The target was the bacterial ATP-dependent Clp protease adaptor protein ClpS: MKTELFPHLETIGEPESDTATIERFDAIEDNFAKAGNGYRVLLYNDDHTEVDDVIKQIIKATQCSVDKAVQIMLEAHHKGRAICYRGAREKCQKVALVLREIRLQCEVDCD

The starting binder was a nanobody, numbered here sequentially along its chain: EVQLVESGGGLVQPGGSLRLSCAASGYIFRLIYMGWYRQAPGKGREFVAAIYSLDYTEYADSVKGRFTISRDNSKNTVYLQMNSLRAEDTAVYYCAAEEYPNPGLIYWGQGTQVTVSS

Here is the predicted structure of the unmutated complex.
Amino acid sequence: MKTELFPHLETIGEPESDTATIERFDAIEDNFAKAGNGYRVLLYNDDHTEVDDVIKQIIKATQCSVDKAVQIMLEAHHKGRAICYRGAREKCQKVALVLREIRLQCEVDCD
Amino acid sequence: EVQLVESGGGLVQPGGSLRLSCAASGYIFRLIYMGWYRQAPGKGREFVAAIYSLDYTEYADSVKGRFTISRDNSKNTVYLQMNSLRAEDTAVYYCAAEEYPNPGLIYWGQGTQVTVSS
């Protein structure tokens, strides 16, 4: 069964198939403590990169654990974007360069 | 598109074990996870377990320590090993997979009944 975004929310008598999925991901938290250094890297959802490659590149760029990389990917997927790194400007720029090696869309901005 | 086919449901006694299988076919390279949800009569569908890239796994608190999700990539199949089954595990179990990068685009299997009773 292929579903659109929230296609079953209005159907009475069917399982509430997408509600449990929506609730599971609605509270995805920021996975980084605030560093106080003033910069962050935003990772955007994309439509051209294989899921495994996105996760591996997040790990390469940020040196985070697999579980954090999956959480960052899930947040970008469900919310359109996610903070994947906080820190000093120079380090954020290096993280963004690594992400861009495989054409991931990202942005460095002030926190 | 992706098709999910579940198998392995049935009737078991409390304390027993059962293994569910979900075979995926079609264009599976875009699946962010495969997993299991369940729905008991008169209740909403609830999350059970999921497996992601690099074998990262998540479980609902109600099944931790009793259920194990795993994957055989050579068969594009995900398994749910259910041990120490209880009456409250009685439900229709659905395999699910979410398509990256399309949020909320979820493929569902047909469901397989698990009944735990004396």

The site on ClpS comprised an acidic loop from Asn45 to Glu50, a helical stretch beginning at Val51, and a helical face bearing Val70, Met73, Leu74 and His77. All structures and outcomes below were computed, and none was tested by experiment. Each step was compared with the best design so far, the incumbent.

## Step 1: Tyr56Leu/Tyr107Phe

Tyr56Leu/Tyr107Phe ranked far lower than the starting design, which remained the incumbent. In CDR2, Tyr56 had rested against target Asp67 and Val70, while Tyr107 in CDR3 only grazed target Met1. The variant could not be placed reliably. Losing the ring at 56 was the likelier cause, though the swaps were not separated.

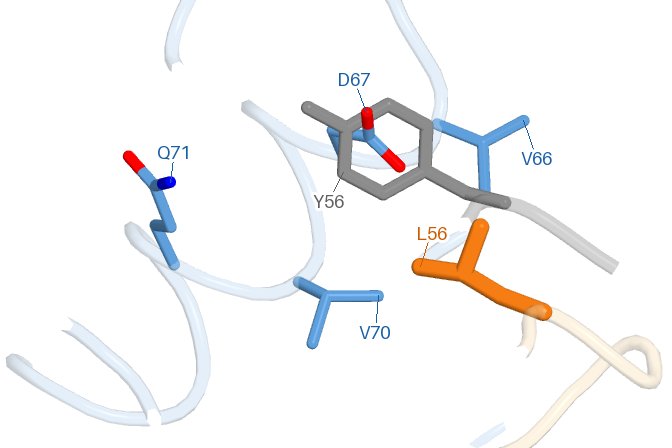
Tyr56Leu near target Asp67 and Val70, with the old side chain gray, the new one orange and target residues blue. Only one of the repeated predictions is pictured each time, with dashes for its possible hydrogen bonds; the description keeps to bonds found in a majority of the models.

## Step 2: Ile32Leu/Pro101Gly

Ile32Leu/Pro101Gly ranked higher and became the incumbent. In CDR1, Leu32 kept isoleucine's contacts with target Met73 and His77 and also reached Leu74, a good nonpolar match. In CDR3, Gly101 gave up proline's packing on target Asp46 and Asp47, but its backbone hydrogen-bonded to His77 as well as Asn45.

The binder shifted, losing contacts with target Arg24 and Phe25, while its Phe29 engaged target Glu50 and Val51 and its Arg30 bonded to the target's Asp46 backbone. Neither swap could be credited alone.

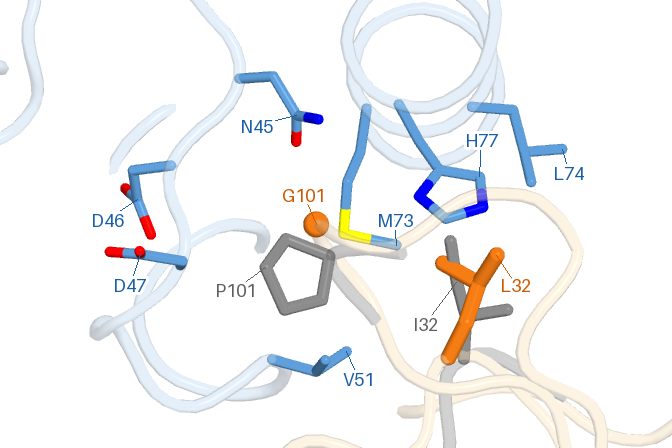
Ile32Leu/Pro101Gly with target Asn45, Asp46, Asp47, Met73, Leu74 and His77.

## Step 3: Tyr100Val

Tyr100Val was far inferior by the score and was discarded. This CDR3 tyrosine had packed against target Val51, Met73 and His77, and with valine no dependable pose emerged. Valine is hydrophobic but short, and probably could not span those residues.

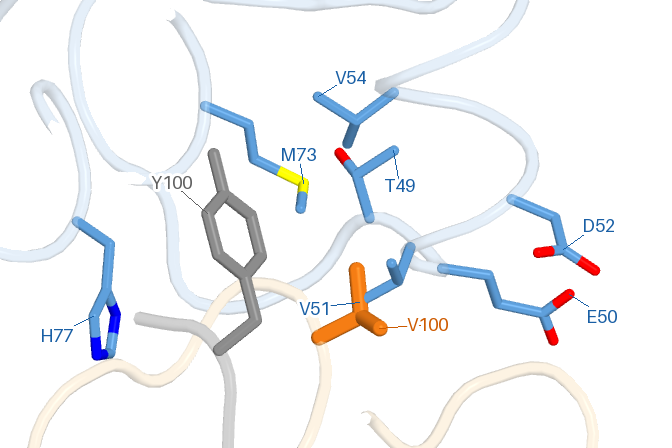
Tyr100Val laid onto the earlier pose, near target Val51, Met73 and His77.

## Step 4: Gly101Ile

Gly101Ile ranked far below the incumbent. Glycine had bonded to target Asn45 and His77 through its backbone, whereas the isoleucine variant had no trustworthy placement. A bulky, branched side chain may have crowded the target or prevented the loop shape those bonds required.

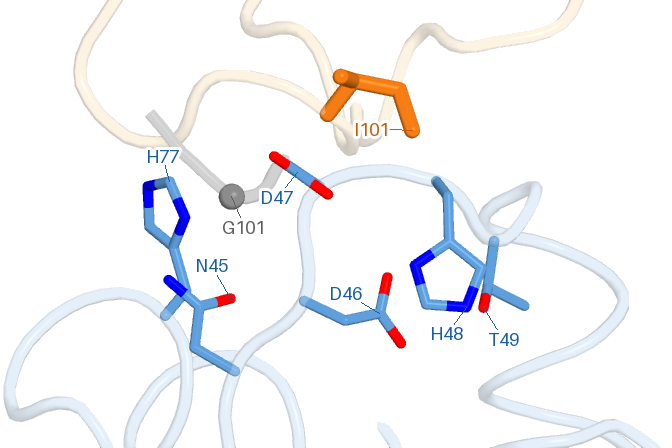
Gly101Ile laid onto the earlier pose, near target Asn45 and His77.

## Step 5: Arg30Leu/Pro103Leu

The pair Arg30Leu/Pro103Leu also ranked far lower. Arg30 in CDR1 had formed a salt bridge with target Asp46, bonded to the backbones of Asp46 and Thr49, and packed on Asp47 and His48. Pro103 in CDR3 had leaned on target His77. The new pose was uncertain; leucine could offer none of arginine's polar bonds, but either swap might have mattered.

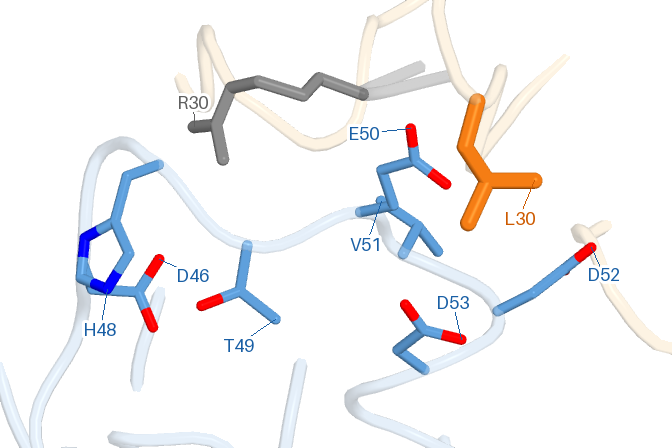
Arg30Leu laid onto the earlier pose, near target Asp46, His48 and Thr49.

## Step 6: Tyr27Phe/Tyr56Phe

Tyr27Phe/Tyr56Phe was inferior by the score and was not kept. Tyr27 in CDR1 had hydrogen-bonded to target Glu50, and Tyr56 to target Asp67. In a shifted pose, Phe27 made no lasting contact and Phe56 left target Asp67 and Val70 for Phe6. Since both swaps removed only a hydroxyl, at least one hydroxyl was evidently useful.

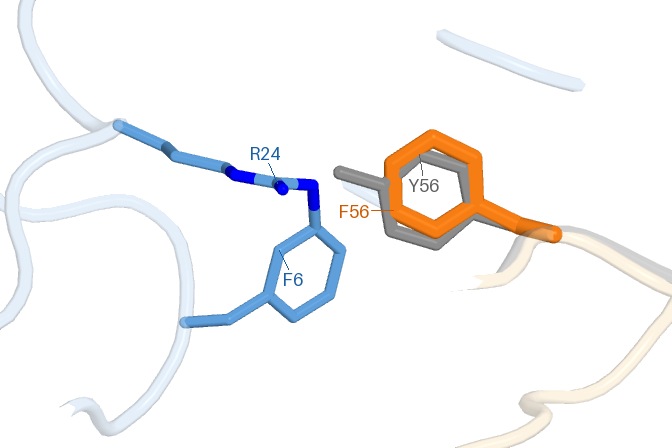
Tyr56Phe near target Phe6 and Arg24, with the old binder laid onto the new pose.

## Step 7: Tyr100Phe/Gly101Leu

With Tyr100Phe/Gly101Leu, the design ranked far lower. No reliable pose remained to show whether the ring still met target Val51, Met73 and His77. Bulk at 101 had already been costly in step 4, so leucine could have sufficed, leaving the value of the Tyr100 hydroxyl unresolved.

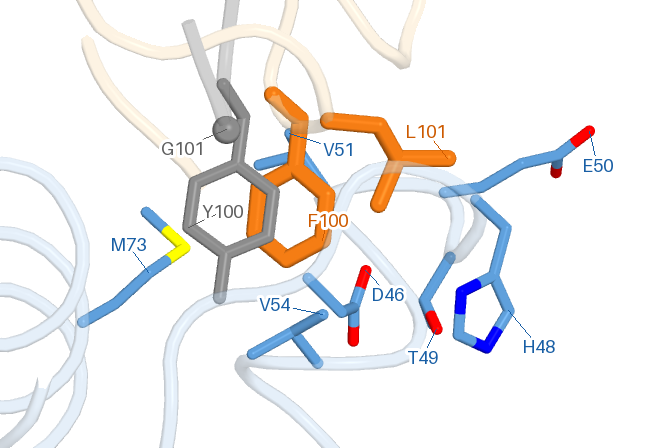
Tyr100Phe/Gly101Leu laid onto the earlier pose, near target Asp46, Val51 and Met73.

## Step 8: Phe29His/Leu32Asp

Phe29His/Leu32Asp proved far inferior by the score. In CDR1, Phe29 had packed on target Glu50 and bonded backbone to backbone with Val51, while Leu32 covered target Met73, Leu74 and His77. The variant found no convincing position. Burying aspartate's charge on that largely nonpolar patch was a plausible cause, although histidine's share was unknown.

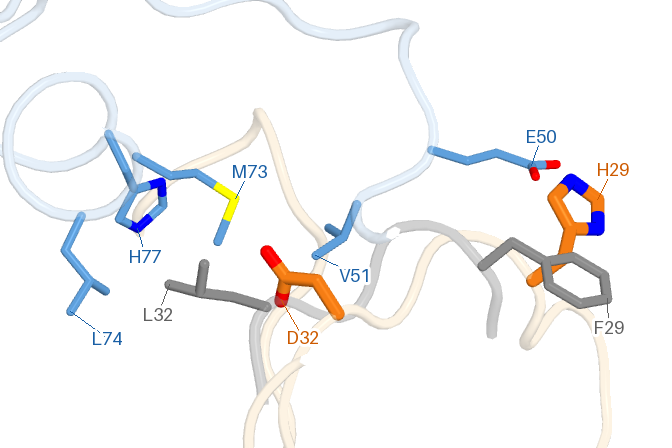
Phe29His/Leu32Asp laid onto the earlier pose, near target Glu50, Val51, Met73, Leu74 and His77.

## Step 9: Arg30Thr/Asn102Ser

Arg30Thr/Asn102Ser ranked far lower. Short, uncharged Thr30 merely brushed target Thr49 and Val51, replacing none of arginine's bonds. In CDR3, Ser102 grazed target His77 just as asparagine had. The pose moved, and binder Glu98 lost its packing on that histidine. The contacts pointed mainly to position 30, without isolating it.

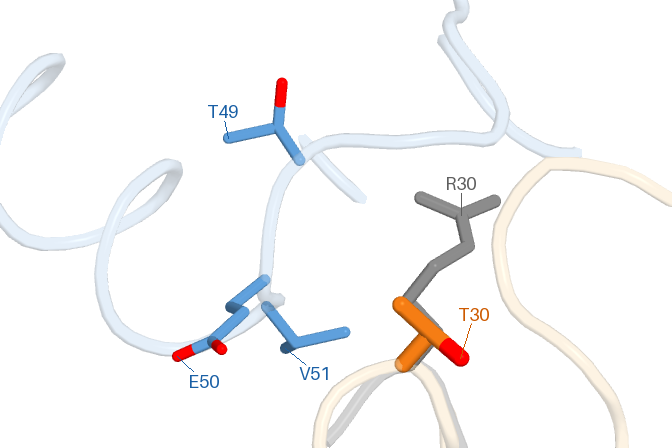
Arg30Thr near target Thr49 and Val51, with the old binder laid onto the new pose.

## Step 10: Leu31Ile

Leu31Ile put the design far lower in the ranking. Both side chains at this CDR1 position only skimmed target Val51. The binder shifted, and its Arg30 even gained packing on target Thr49, so the contacts did not explain the result.

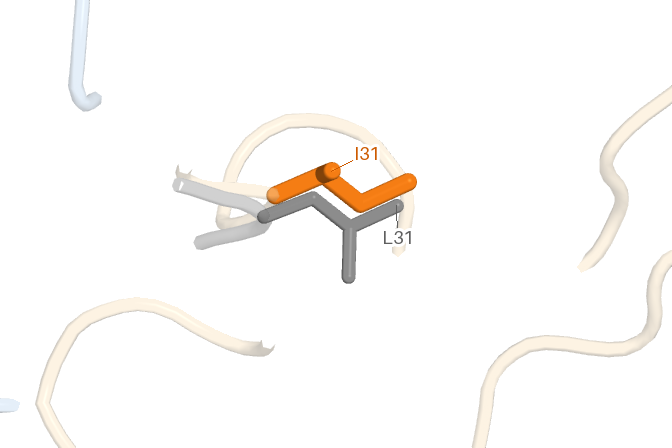
Leu31Ile with the old binder laid onto the new pose and no target residue close enough to draw.

## Step 11: Arg30Thr/Pro103Thr

By the score, Arg30Thr/Pro103Thr was far inferior. Thr30 again lacked the salt bridge and backbone bonds to the acidic loop. Thr103 exchanged proline's packing on target His77 for a hydrogen bond to its backbone, and the displaced binder lost the bond from its Tyr56 to target Asp67. The new bond apparently did not offset these losses.

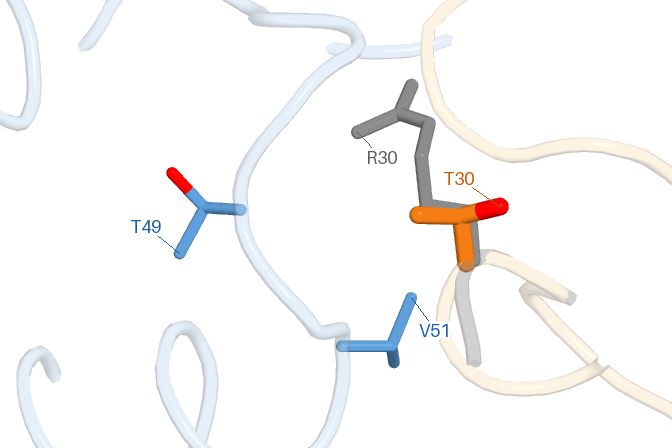
Arg30Thr beside target Thr49 and Val51, with the old binder laid onto the new pose.

## Step 12: Pro103Asn

Pro103Asn ranked far beneath the incumbent. Asn103 left target His77 and hydrogen-bonded to Asp47, while binder Asn102 gained bonds to target Asn45 and Asp47. In the shift, binder Phe29 lost target Glu50 and Val51, and binder Ser53 lost its packing on target Asp52. Proline's rigid ring may have held CDR3 in a shape that suited the other loops.

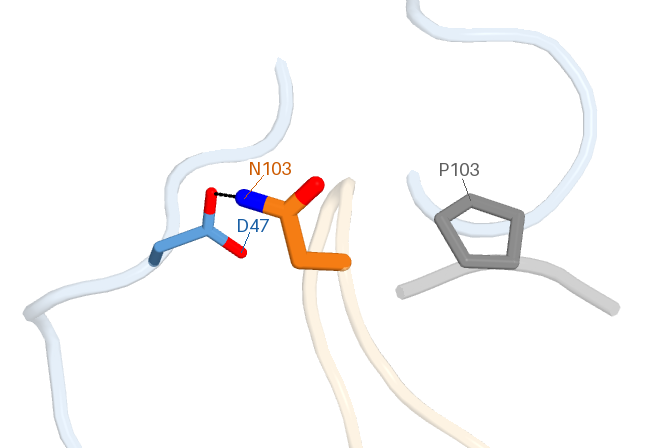
Pro103Asn near target Asp47, with the old binder laid onto the new pose.

## Step 13: Leu31Lys

Leu31Lys was likewise far inferior by the score. Lysine, like leucine, hardly reached target Val51. The pose changed, however, separating binder Phe29 from target Glu50 and Val51, and binder Tyr52 from target Val70. Together with step 10, this suggested that Leu31 supported the shape of CDR1.

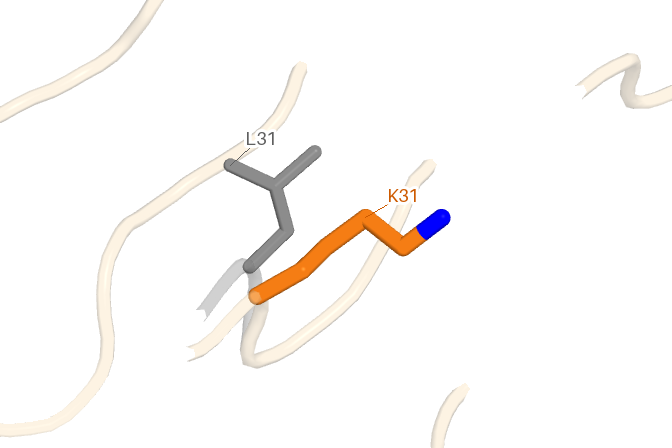
Leu31Lys with the old binder laid onto the new pose and no target residue near enough to show.

## Step 14: Arg30Lys

Arg30Lys ranked lower and was set aside. Lysine packed on target Asp47 and bonded to its backbone, but lost the Asp46 salt bridge and the bonds to the Asp46 and Thr49 backbones. Binder Tyr56 also lost its bond to target Asp67 as the pose shifted. Charge alone seemed insufficient: arginine's broad guanidinium group can engage several acceptors at once.

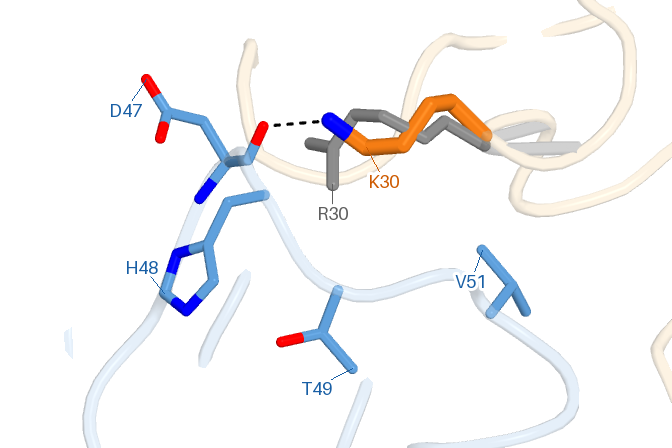
Arg30Lys near target Asp47, His48 and Thr49, with the old binder laid onto the new pose.

## Step 15: Phe29Ser

Phe29Ser was superior by the score and became the incumbent. Despite a shift in pose, serine retained both the packing on target Glu50 and the backbone bond with Val51. The aromatic ring was thus dispensable. The contacts did not explain the gain, though a smaller residue may have fitted more easily beside the glutamate.

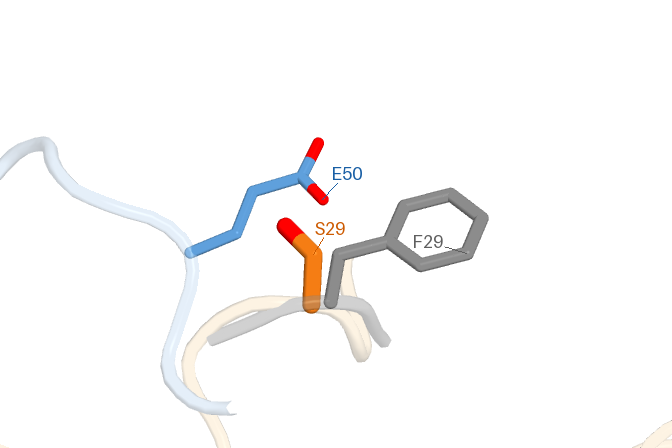
Phe29Ser beside target Glu50.

## Step 16: Ser29Asp/Tyr100Asn

Ser29Asp/Tyr100Asn ranked far lower than the new incumbent. Asp29 lost the bond with target Val51 and scarcely met Glu50, perhaps through charge repulsion. Asn100 abandoned tyrosine's contacts with target Asn45, Val51, Met73 and His77 for Asp47. The binder moved, regaining contacts with target Ala20 and Arg24, while its Arg30 lost target Asp46 and Asp47. Either swap could have driven the rearrangement.

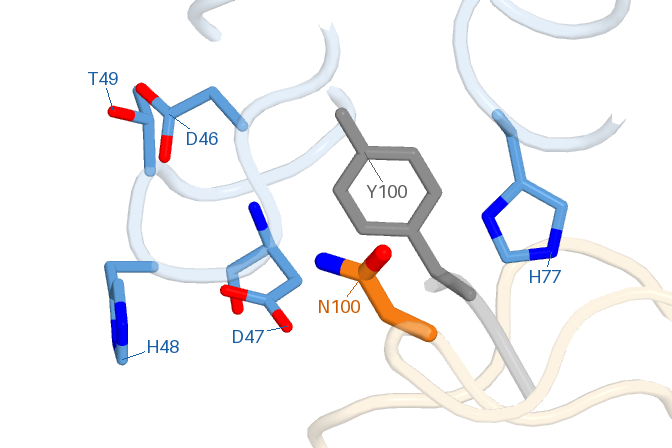
Tyr100Asn near target Asp46, Asp47 and His77, with the old binder laid onto the new pose.

## Step 17: Ser29Gly/Glu99Gly

Ser29Gly/Glu99Gly ranked higher and was carried forward. Gly29 no longer packed on target Glu50 but kept the backbone bond with Val51, and binder Tyr27 gained a hydrogen bond to that glutamate. In CDR3, position 99 only grazed target His77 before and after. More room for Tyr27, or one less negative charge near an acidic site, might have helped; the swaps were not tested separately.

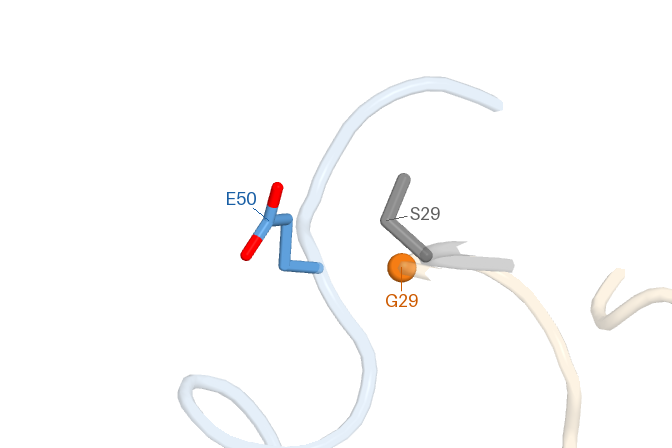
Ser29Gly beside target Glu50, with the old binder laid onto the new pose.

## Step 18: Leu31Gln/Tyr100Ile

Leu31Gln/Tyr100Ile was far inferior by the score, and its pose could not be trusted. Isoleucine replaced the ring that had spanned target Asn45, Val51, Met73 and His77, while glutamine replaced the leucine that skimmed Val51. Single swaps at both positions had already been costly, so both may have contributed.

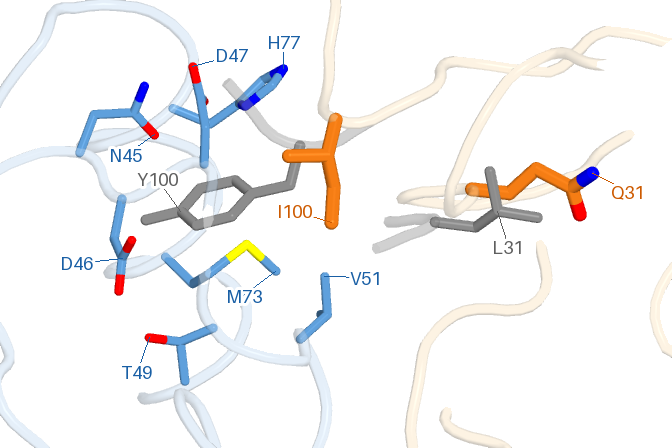
Leu31Gln/Tyr100Ile with target Asn45, Val51, Met73 and His77.

## Step 19: Tyr27Ile/Glu58Gln

Tyr27Ile/Glu58Gln ranked far lower and was dropped. Ile27 lost tyrosine's hydrogen bond and packing with target Glu50. In CDR2, Gln58 bonded to and packed on target His8, where glutamate had held no stable contact. Binder Tyr37, Phe47 and Leu54 gained contacts with target Leu5, Pro7 and Lys56, respectively, but binder Tyr100 lost target Asn45. The peripheral gains apparently counted for less than these losses.

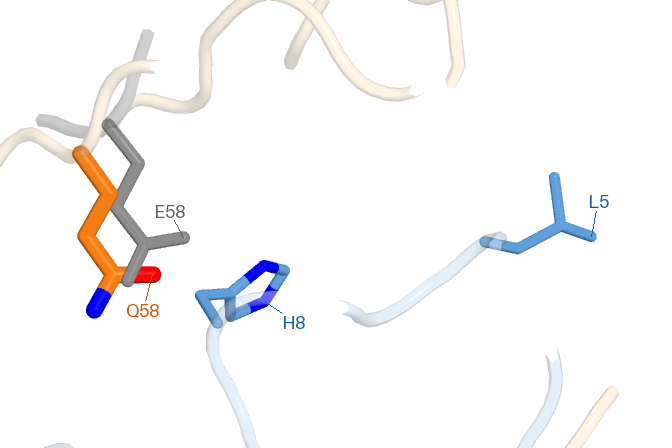
Glu58Gln near target Leu5 and His8.

## The final design

The best design came from step 17 and carried Phe29Gly/Ile32Leu/Glu99Gly/Pro101Gly. It ranked far higher than the start, with a confidently predicted interface.

Its sequence was: EVQLVESGGGLVQPGGSLRLSCAASGYIGRLLYMGWYRQAPGKGREFVAAIYSLDYTEYADSVKGRFTISRDNSKNTVYLQMNSLRAEDTAVYYCAAEGYGNPGLIYWGQGTQVTVSS

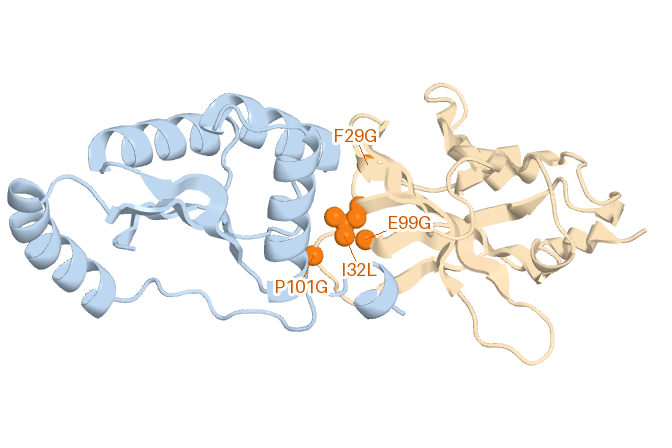
The final complex, with the target pale blue, the binder pale orange and side chains that differ from the start as orange spheres.

## What ClpS asked of a binder

The predictions favored arginine at binder position 30 for the target's acidic loop, tyrosine at 100 across target Val51, Met73 and His77, and leucine at 32 on target Met73, Leu74 and His77. Tyrosines at binder 27 and 56 suited target Glu50 and Asp67, although both were tested only in paired swaps. Binder Tyr52, Ser53, Leu54 and Glu98 completed the interface but were never varied.

Loop shape appeared to matter too. The preferred binder had glycine at 29 and 101, where the backbone made the bonds, along with Leu31 and Pro103.

The predictions disfavored replacing Arg30, even with lysine, shrinking Tyr100, adding bulk at 101, or altering Leu31 or Pro103. Aspartate at 29 or 32 also looked unsuitable, on paired evidence only. New hydrogen bonds did not rescue designs that lost their established contacts.